# Recognizing a mixed surface on 4a-hydroxytetrahydrobiopterin dehydratase

This site on 4a-hydroxytetrahydrobiopterin dehydratase from Candidatus Adlerbacteria posed a problem of mixed chemistry. Nonpolar side chains lay among charged ones, across strands and loops, and an antibody Fv had to accommodate both. All structures were predicted, and every judgment of binding was computed from them rather than measured.

Target sequence: MSRMGLFYIGWTTDIGGQKICRIFEFNNFVEAVRFVNEIATITEEAWHHPDVHIFYNKVVLDLTTHDVSGVSEKDYILAGKIDEISK

Starting Fv: VH: QVQLQHSGGGLEQPGGSLRISCAASGFTSSYYGGSWVRQAPGKGLQWVSTISGSGSSTHYADSVRGRFTVSRDTSKNMVYLQMNSLRVEDTALYYCVKLEALREFWGQGTLVTVSS VL: DIQMTQSPATLSVSPGETVTLSCRASQSISDDLAWYRHKAGQAPMILVSGASNRASGAPARFSGSGYGTEFTLTITSLQSEDFAVYYCLQSRSRQVTFGQGTKVEVK

Predicted starting complex, target first:
Amino acid sequence: MSRMGLFYIGWTTDIGGQKICRIFEFNNFVEAVRFVNEIATITEEAWHHPDVHIFYNKVVLDLTTHDVSGVSEKDYILAGKIDEISK
Amino acid sequence: QVQLQHSGGGLEQPGGSLRISCAASGFTSSYYGGSWVRQAPGKGLQWVSTISGSGSSTHYADSVRGRFTVSRDTSKNMVYLQMNSLRVEDTALYYCVKLEALREFWGQGTLVTVSS
Amino acid sequence: DIQMTQSPATLSVSPGETVTLSCRASQSISDDLAWYRHKAGQAPMILVSGASNRASGAPARFSGSGYGTEFTLTITSLQSEDFAVYYCLQSRSRQVTFGQGTKVEVK
Repeated sequence: MSRMGLFYIGWTTDIGGQKICRIFEFNNFVEAVRFVNEIATITEEAWHHPDVHIFYNKVVLDLTTHDVSGVSEKDYILAGKIDEISK
Repeated sequence: QVQLQHSGGGLEQPGGSLRISCAASGFTSSYYGGSWVRQAPGKGLQWVSTISGSGSSTHYADSVRGRFTVSRDTSKNMVYLQMNSLRVEDTALYYCVKLEALREFWGQGTLVTVSS
Repeated sequence: DIQMTQSPATLSVSPGETVTLSCRASQSISDDLAWYRHKAGQAPMILVSGASNRASGAPARFSGSGYGTEFTLTITSLQSEDFAVYYCLQSRSRQVTFGQGTKVEVK
């Protein structure tokens, strides 16, 4: 689900098109960390890694492709896989 | 607990200006922006404006575009609506809306009355 | 603009009944549809988003369904706080629009 009422809650591109980011929220810290561990597995398999920020029960993920100094198809493919894990 | 505190409502003449604001407290993130929705007396809900979390993207209902400006102050967790060239039809209860824990929270609203 | 048409305009029912409210879009909005309850003297409350996803904090008696142009909200076992006005909202287009509302009132 990419919308919550009036708000878009999906992946957002920054102004310069340099990254896409999304925030994920969980019931508690344990669930947030479990989510990060699941992401770690798929990002190693894809050999493509997000920046991961954990704020207690929230995880903020940033995706970018340094080789092209911006967002690439790799970022969107990985974002889709991450979205499936968060379900 | 999350709270949305409205301020700035009141009475104004057609053609006048008014600024309304919404102070957010108890929110753990300012990652999402804010939205304004209004309800004229005896009418339904009408979306007015939305601002992104960064403040870089703003959107307006056609009925207010060019007259209203939405803005925010991230450091103070504030959302503003500057209303210029006010019309009688802008008379309404104005709600601010914010997201917390992926759930919408609505303030109790502030009344704006535009009449001669 | 996408017009959202709600039916019925008013529904008179008794506590404990199950009711279904309808919302029709003038063009496809996929599942970008939300439902709100607005009790007199209170702020609106989101009940459903994404057509069928119950919002956090919304009572389990609310369920949404639909895709494209036809949407429904079902309220099972109506409670006293459910006598209110209900709005659907589309957020597919840049002009976000509410339906005109359905008033649910005690018979």

HC and LC mark the antibody's heavy and light chains, each numbered sequentially; residues without either label belong to the target. Each candidate was built on, and compared with, the baseline, the best design so far.

## HC serine 56 to leucine and valine 97 to methionine

This candidate ranked far worse and had no reliable pose. HC Ser56, in CDR-H2, had rested against Ile15, and HC Val97, in CDR-H3, against Leu6 and Phe7. Either larger side chain could have caused crowding.

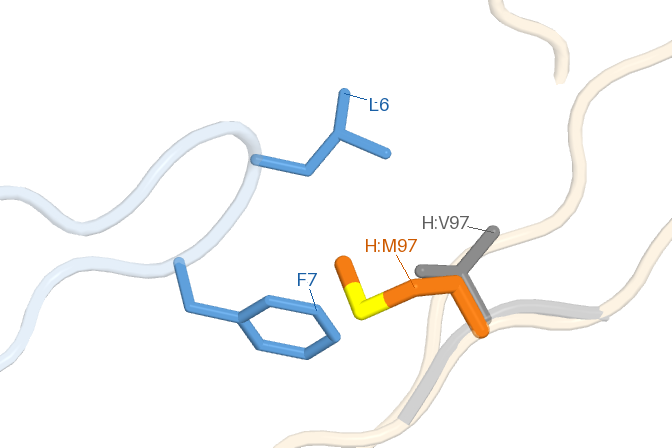
HC valine 97 to methionine, overlaid on the earlier pose near Leu6 and Phe7, with the old side chain gray, the new orange and target residues blue. Throughout, dashed lines are the polar contacts of just the one model drawn; only those that persist from model to model count as bonds in the text.

## HC serine 30 to leucine and alanine 101 to leucine

A predicted gain made this pair the baseline. HC Ala101 had hydrogen-bonded to Glu25 through its backbone; leucine instead lay against Phe55 and Lys58, and HC Thr28 also reached Phe55. Position 30 made no consistent contact before or after. The added nonpolar packing probably helped, although neither mutation was tested alone.

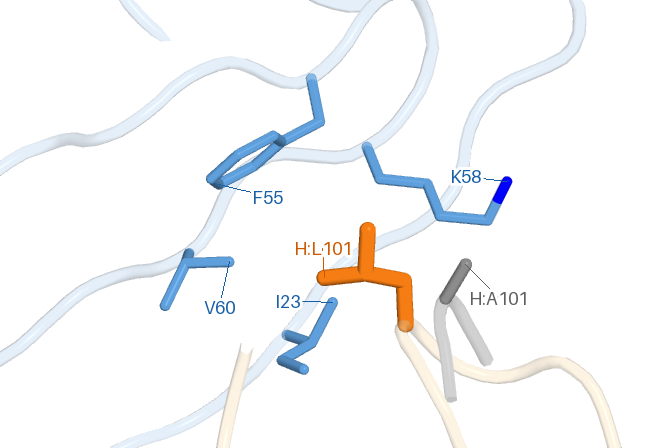
HC alanine 101 to leucine near Phe55 and Lys58, with the old binder overlaid on the new pose.

## HC leucine 99 to phenylalanine

The predicted effect was strongly negative, and no dependable pose emerged. HC Leu99, in CDR-H3, had packed against Phe7. Phenylalanine preserved its nonpolar character, so the bulk or shape of the ring was the likely obstacle.

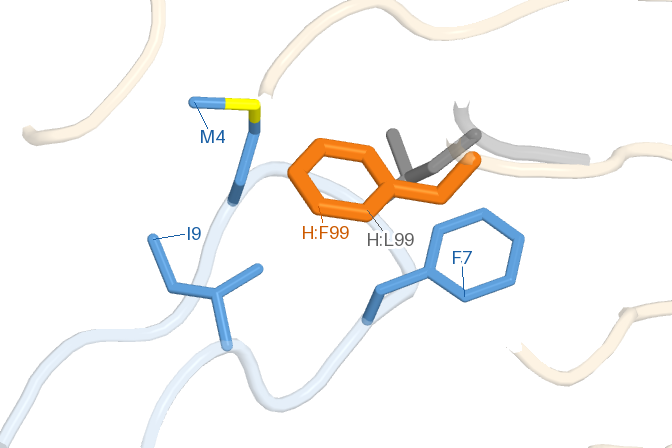
HC leucine 99 to phenylalanine, overlaid on the earlier pose near Met4, Phe7 and Ile9.

## HC serine 54 to alanine and leucine 99 to arginine

Together these gave a large predicted loss and an uncertain pose. HC Ser54 had only grazed Thr13, Asp14 and Ile15. Arginine was the stronger suspect, since it put a long, charged side chain where leucine had met Phe7.

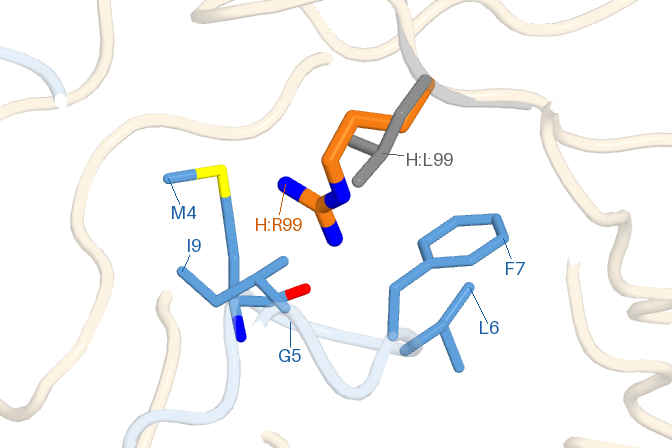
HC leucine 99 to arginine, overlaid on the earlier pose near Leu6 and Phe7.

## HC serine 35 to tryptophan and lysine 98 to tryptophan

The candidate ranked much worse and could not be placed reliably. HC Ser35 had contacted Leu6, while HC Lys98 had brushed Phe7. The indole rings may have taken up space needed by this target loop.

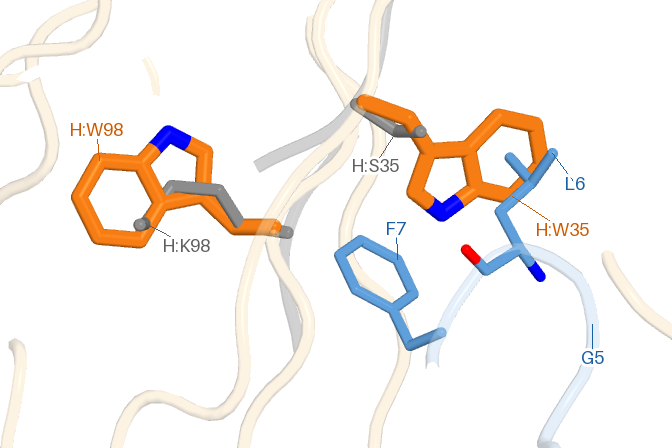
HC serine 35 and lysine 98 to tryptophan, overlaid on the earlier pose near Leu6 and Phe7.

## HC serine 29 to histidine and tyrosine 31 to phenylalanine

These CDR-H1 mutations ranked better and were carried forward. Histidine packed against Val60, where serine had only skimmed Ile23. Phenylalanine kept the tyrosine's contacts with Cys21, Ile23 and Val60 but surrendered its hydrogen bond to Asp62. Nonpolar coverage apparently mattered more than that bond.

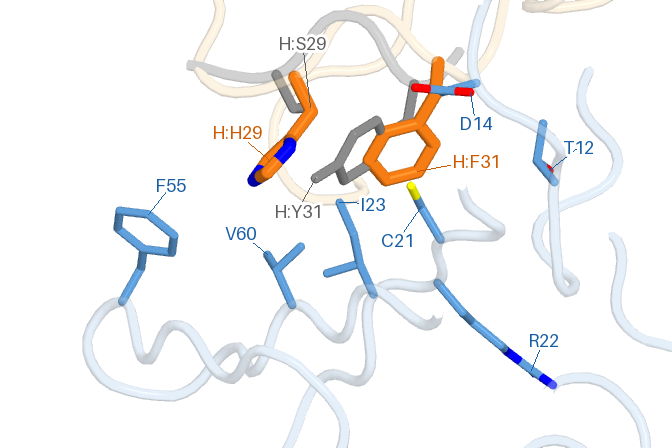
HC serine 29 to histidine and tyrosine 31 to phenylalanine near Cys21, Ile23 and Val60.

## HC serine 54 to asparagine

The predicted effect was neutral, so serine stayed. Both polar side chains made only glancing contact with Thr13, Asp14 and Ile15, suggesting a tolerant edge of the interface.

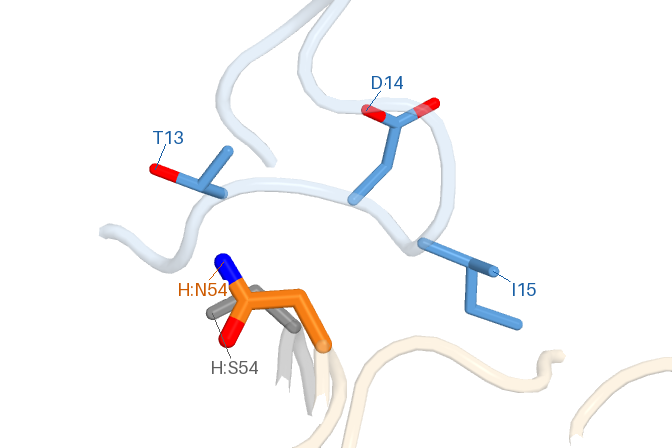
HC serine 54 to asparagine beside Thr13, Asp14 and Ile15.

## HC phenylalanine 31 to leucine and glycine 33 to isoleucine

A predicted loss followed. Leucine retained Cys21 and Ile23 and reached Thr12, but lost Val60. Isoleucine packed against Phe7, which glycine had scarcely met, while HC Tyr32 left Ile23 and HC Thr28 left Phe55. The new contacts apparently did not repay the weaker coverage of the strands.

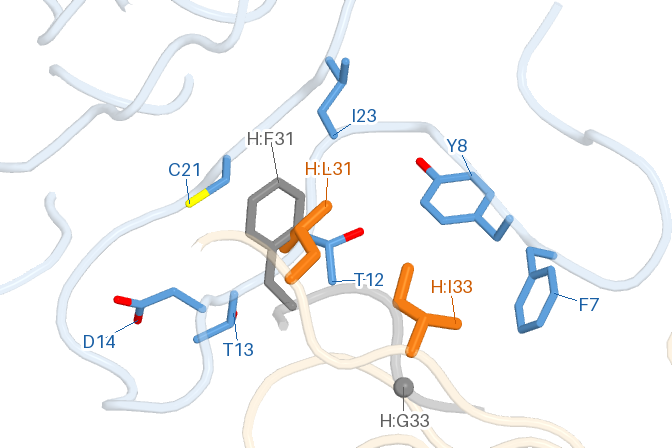
HC phenylalanine 31 to leucine and glycine 33 to isoleucine near Phe7, Thr12, Cys21 and Ile23.

## HC histidine 29 to serine and leucine 99 to histidine

This pair ranked far worse, with no trustworthy pose. It removed the side chains that had met Val60 and Phe7. Every replacement of HC Leu99 had now left the pose uncertain, suggesting a close fit for leucine, although only phenylalanine was tested alone.

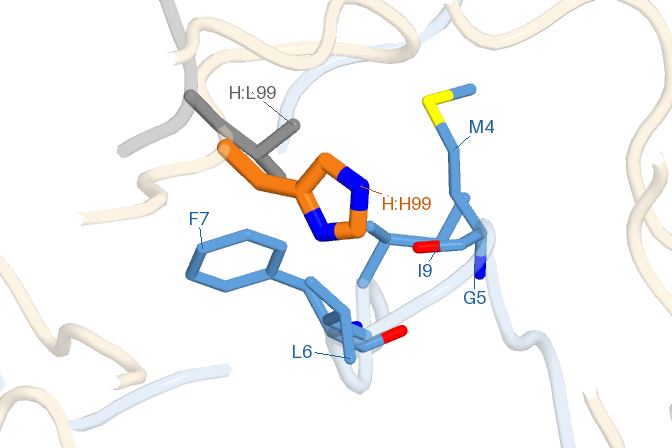
HC leucine 99 to histidine, overlaid on the earlier pose near Leu6 and Phe7.

## HC glutamate 104 to methionine and LC serine 49 to histidine

The predicted loss was large, and the pose shifted. Methionine still touched Phe7 but lacked the hydrogen bond from HC Glu104, in CDR-H3, to the Leu6 backbone. Histidine, in the LC framework, kept serine's contact with Met4. Either losing a polar anchor or adding bulk could have moved the binder.

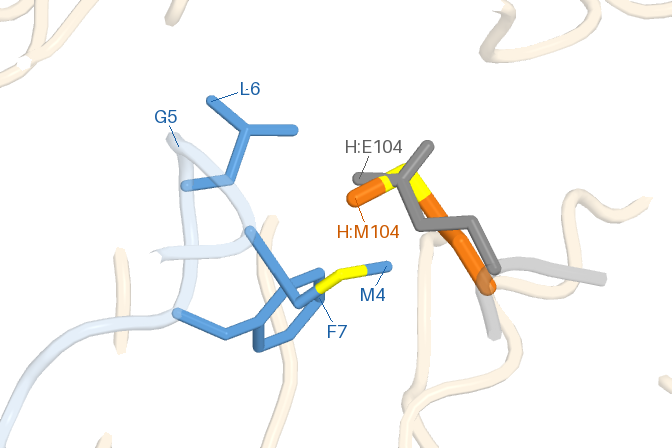
HC glutamate 104 to methionine beside Gly5, Leu6 and Phe7.

## HC histidine 29 to serine and leucine 101 to alanine

Reverting both positions had a strongly negative predicted effect. Serine no longer reached Val60, alanine gave up Phe55 and Lys58 for a faint contact with Glu25, and HC Thr28 lost Phe55. This supported a joint contribution from the larger side chains.

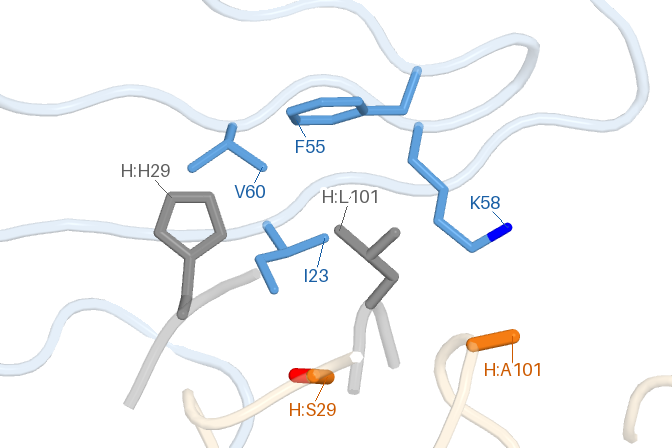
HC histidine 29 to serine and leucine 101 to alanine near Phe55, Lys58 and Val60.

## HC glycine 33 to glutamine and lysine 98 to serine

The candidate ranked worse. Glutamine added packing against Phe7 and a hydrogen bond to the Tyr8 backbone, while position 98 remained marginal. However, HC Phe31 lost Ile23 and Val60, and HC Tyr32 lost Ile9. As with isoleucine, a side chain at position 33 may have displaced its aromatic neighbors.

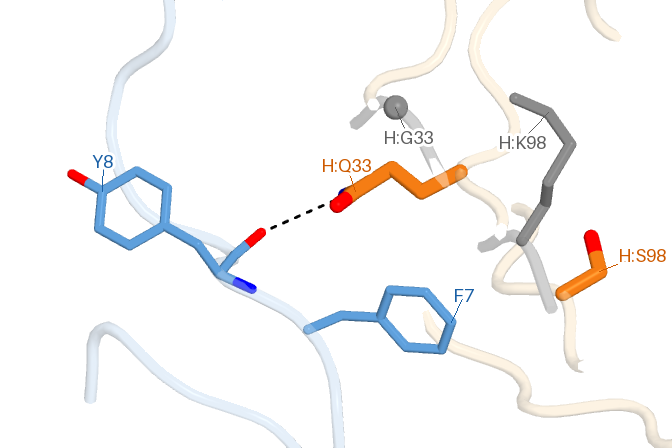
HC glycine 33 to glutamine and lysine 98 to serine near Phe7 and Tyr8.

## HC serine 54 to asparagine and leucine 101 to isoleucine

A steep predicted loss resulted. Asparagine now hydrogen-bonded to the Thr13 backbone and touched Ile15. Isoleucine kept Lys58 but exchanged Phe55 for Ile23, and HC Thr28 also left Phe55. Because asparagine alone had been neutral, isoleucine was the likelier cause, perhaps because it branches nearer the backbone than leucine.

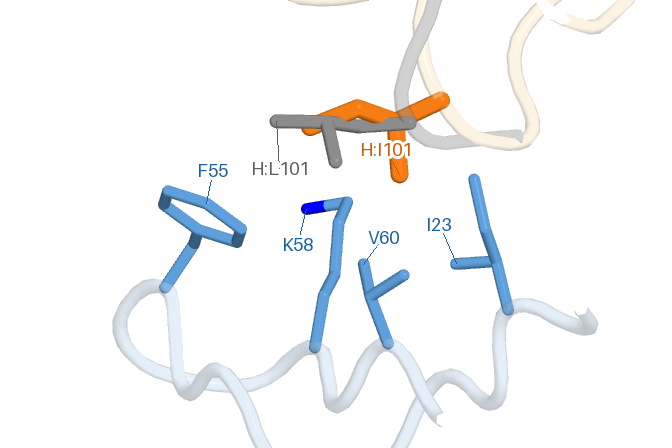
HC leucine 101 to isoleucine near Ile23, Phe55 and Lys58.

## HC threonine 28 to valine

The predicted effect was negative. Threonine had packed against Phe55, whereas the similarly shaped valine held no lasting contact. The hydroxyl may have helped position this end of CDR-H1, though the contacts did not show how.

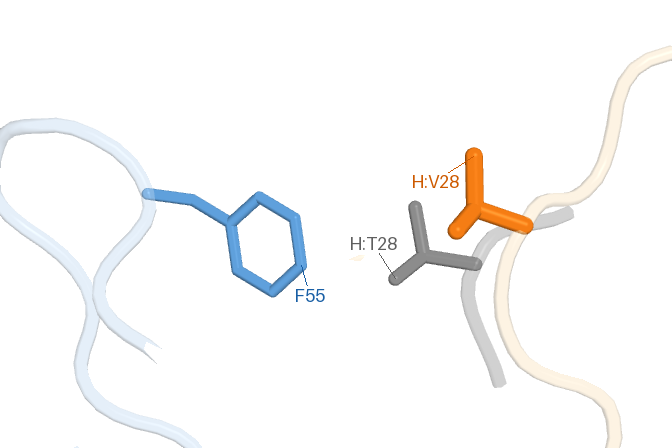
HC threonine 28 to valine near Phe55.

## HC tyrosine 32 to glycine and glycine 34 to asparagine

These mutations ranked far worse. Glycine erased the tyrosine's packing against Ile9 and Ile23 and its hydrogen bond to the Ile23 backbone. Position 34 only grazed Phe7 before and after, so the missing tyrosine seemed the main cost.

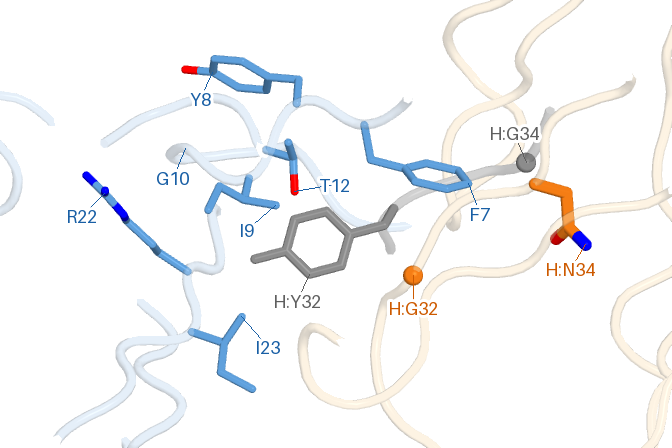
HC tyrosine 32 to glycine and glycine 34 to asparagine near Phe7, Ile9 and Ile23.

## HC serine 35 to alanine and LC serine 49 to lysine

The result was a predicted loss. Alanine kept Leu6 and added Phe7, while lysine kept Met4 and formed a salt bridge with Glu25. Yet HC Glu104 lost its bond to the Leu6 backbone, and a replacement bond from HC Thr50 apparently did not compensate.

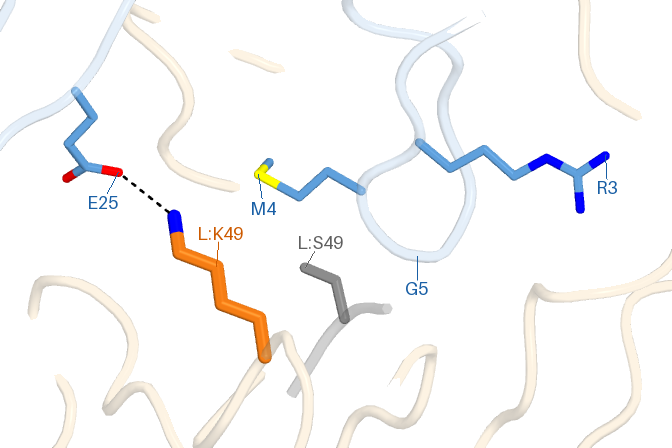
LC serine 49 to lysine near Met4 and Glu25.

## HC glycine 34 to asparagine

Alone, this mutation gave a predicted gain and entered the baseline. Asparagine still hardly touched Phe7, but HC Tyr32 gained Thr12 and HC Ser54 gained Ile15. The benefit was probably indirect, through loop shape, and it further implicated tyrosine removal in the earlier pair's loss.

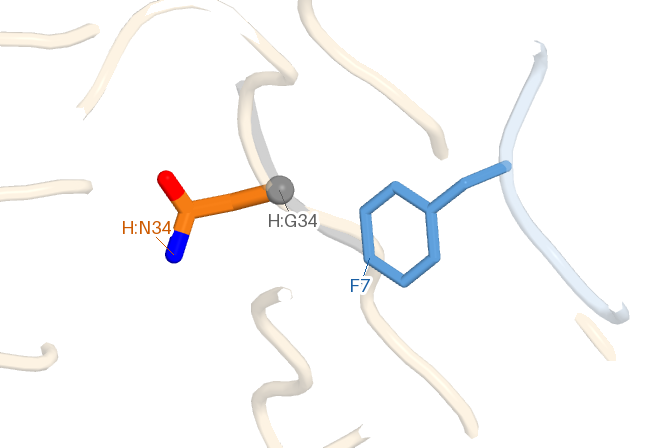
HC glycine 34 to asparagine near Phe7.

## HC serine 35 to isoleucine and LC serine 91 to glutamate

This candidate ranked much worse and lacked a credible pose. HC Ser35 had contacted Leu6, and LC Ser91, in CDR-L3, had hydrogen-bonded to Arg3. Glutamate offered a complementary charge, but either larger side chain may have fitted poorly.

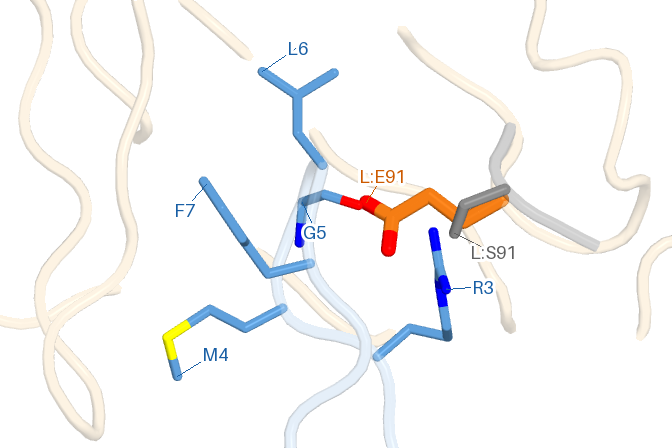
LC serine 91 to glutamate, overlaid on the earlier pose near Arg3 and Leu6.

## The resulting design

The best design carried HC His29, Leu30, Phe31, Asn34 and Leu101. It ranked far better than the start, with a confidently predicted interface in which HC His29 now met Ile23 and HC Leu30 met Ile15.

Final Fv: VH: QVQLQHSGGGLEQPGGSLRISCAASGFTHLFYGNSWVRQAPGKGLQWVSTISGSGSSTHYADSVRGRFTVSRDTSKNMVYLQMNSLRVEDTALYYCVKLELLREFWGQGTLVTVSS VL: DIQMTQSPATLSVSPGETVTLSCRASQSISDDLAWYRHKAGQAPMILVSGASNRASGAPARFSGSGYGTEFTLTITSLQSEDFAVYYCLQSRSRQVTFGQGTKVEVK

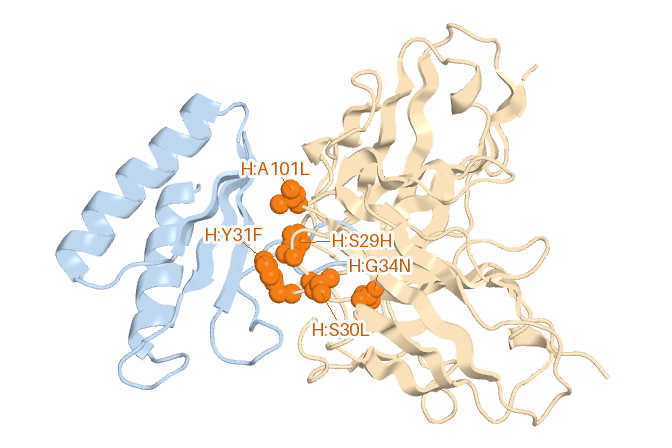
The final complex, with the target pale blue, the binder pale orange and the mutated side chains as orange spheres.

## What this target asked of a binder

The predictions favored closely fitted nonpolar contacts. On the strands, these came from aromatic HC Phe31 over Cys21, Ile23 and Val60, with HC His29 alongside, and from HC Leu101 and Thr28 against Phe55. HC Tyr32 linked Ile9 and Ile23 through packing and backbone hydrogen bonds, apparently helped by asparagine at HC position 34.

Around Leu6 and Phe7, they favored aliphatic HC Val97 and Leu99, with HC Glu104 bonded to the target backbone. Small residues were best retained at HC positions 33 and 35 and LC positions 49 and 91, although that evidence came only from paired mutations.

The changes to avoid were added bulk around Leu6 and Phe7, replacement of HC Leu99, Leu101 or Tyr32, and new polar bonds made at the expense of established contacts.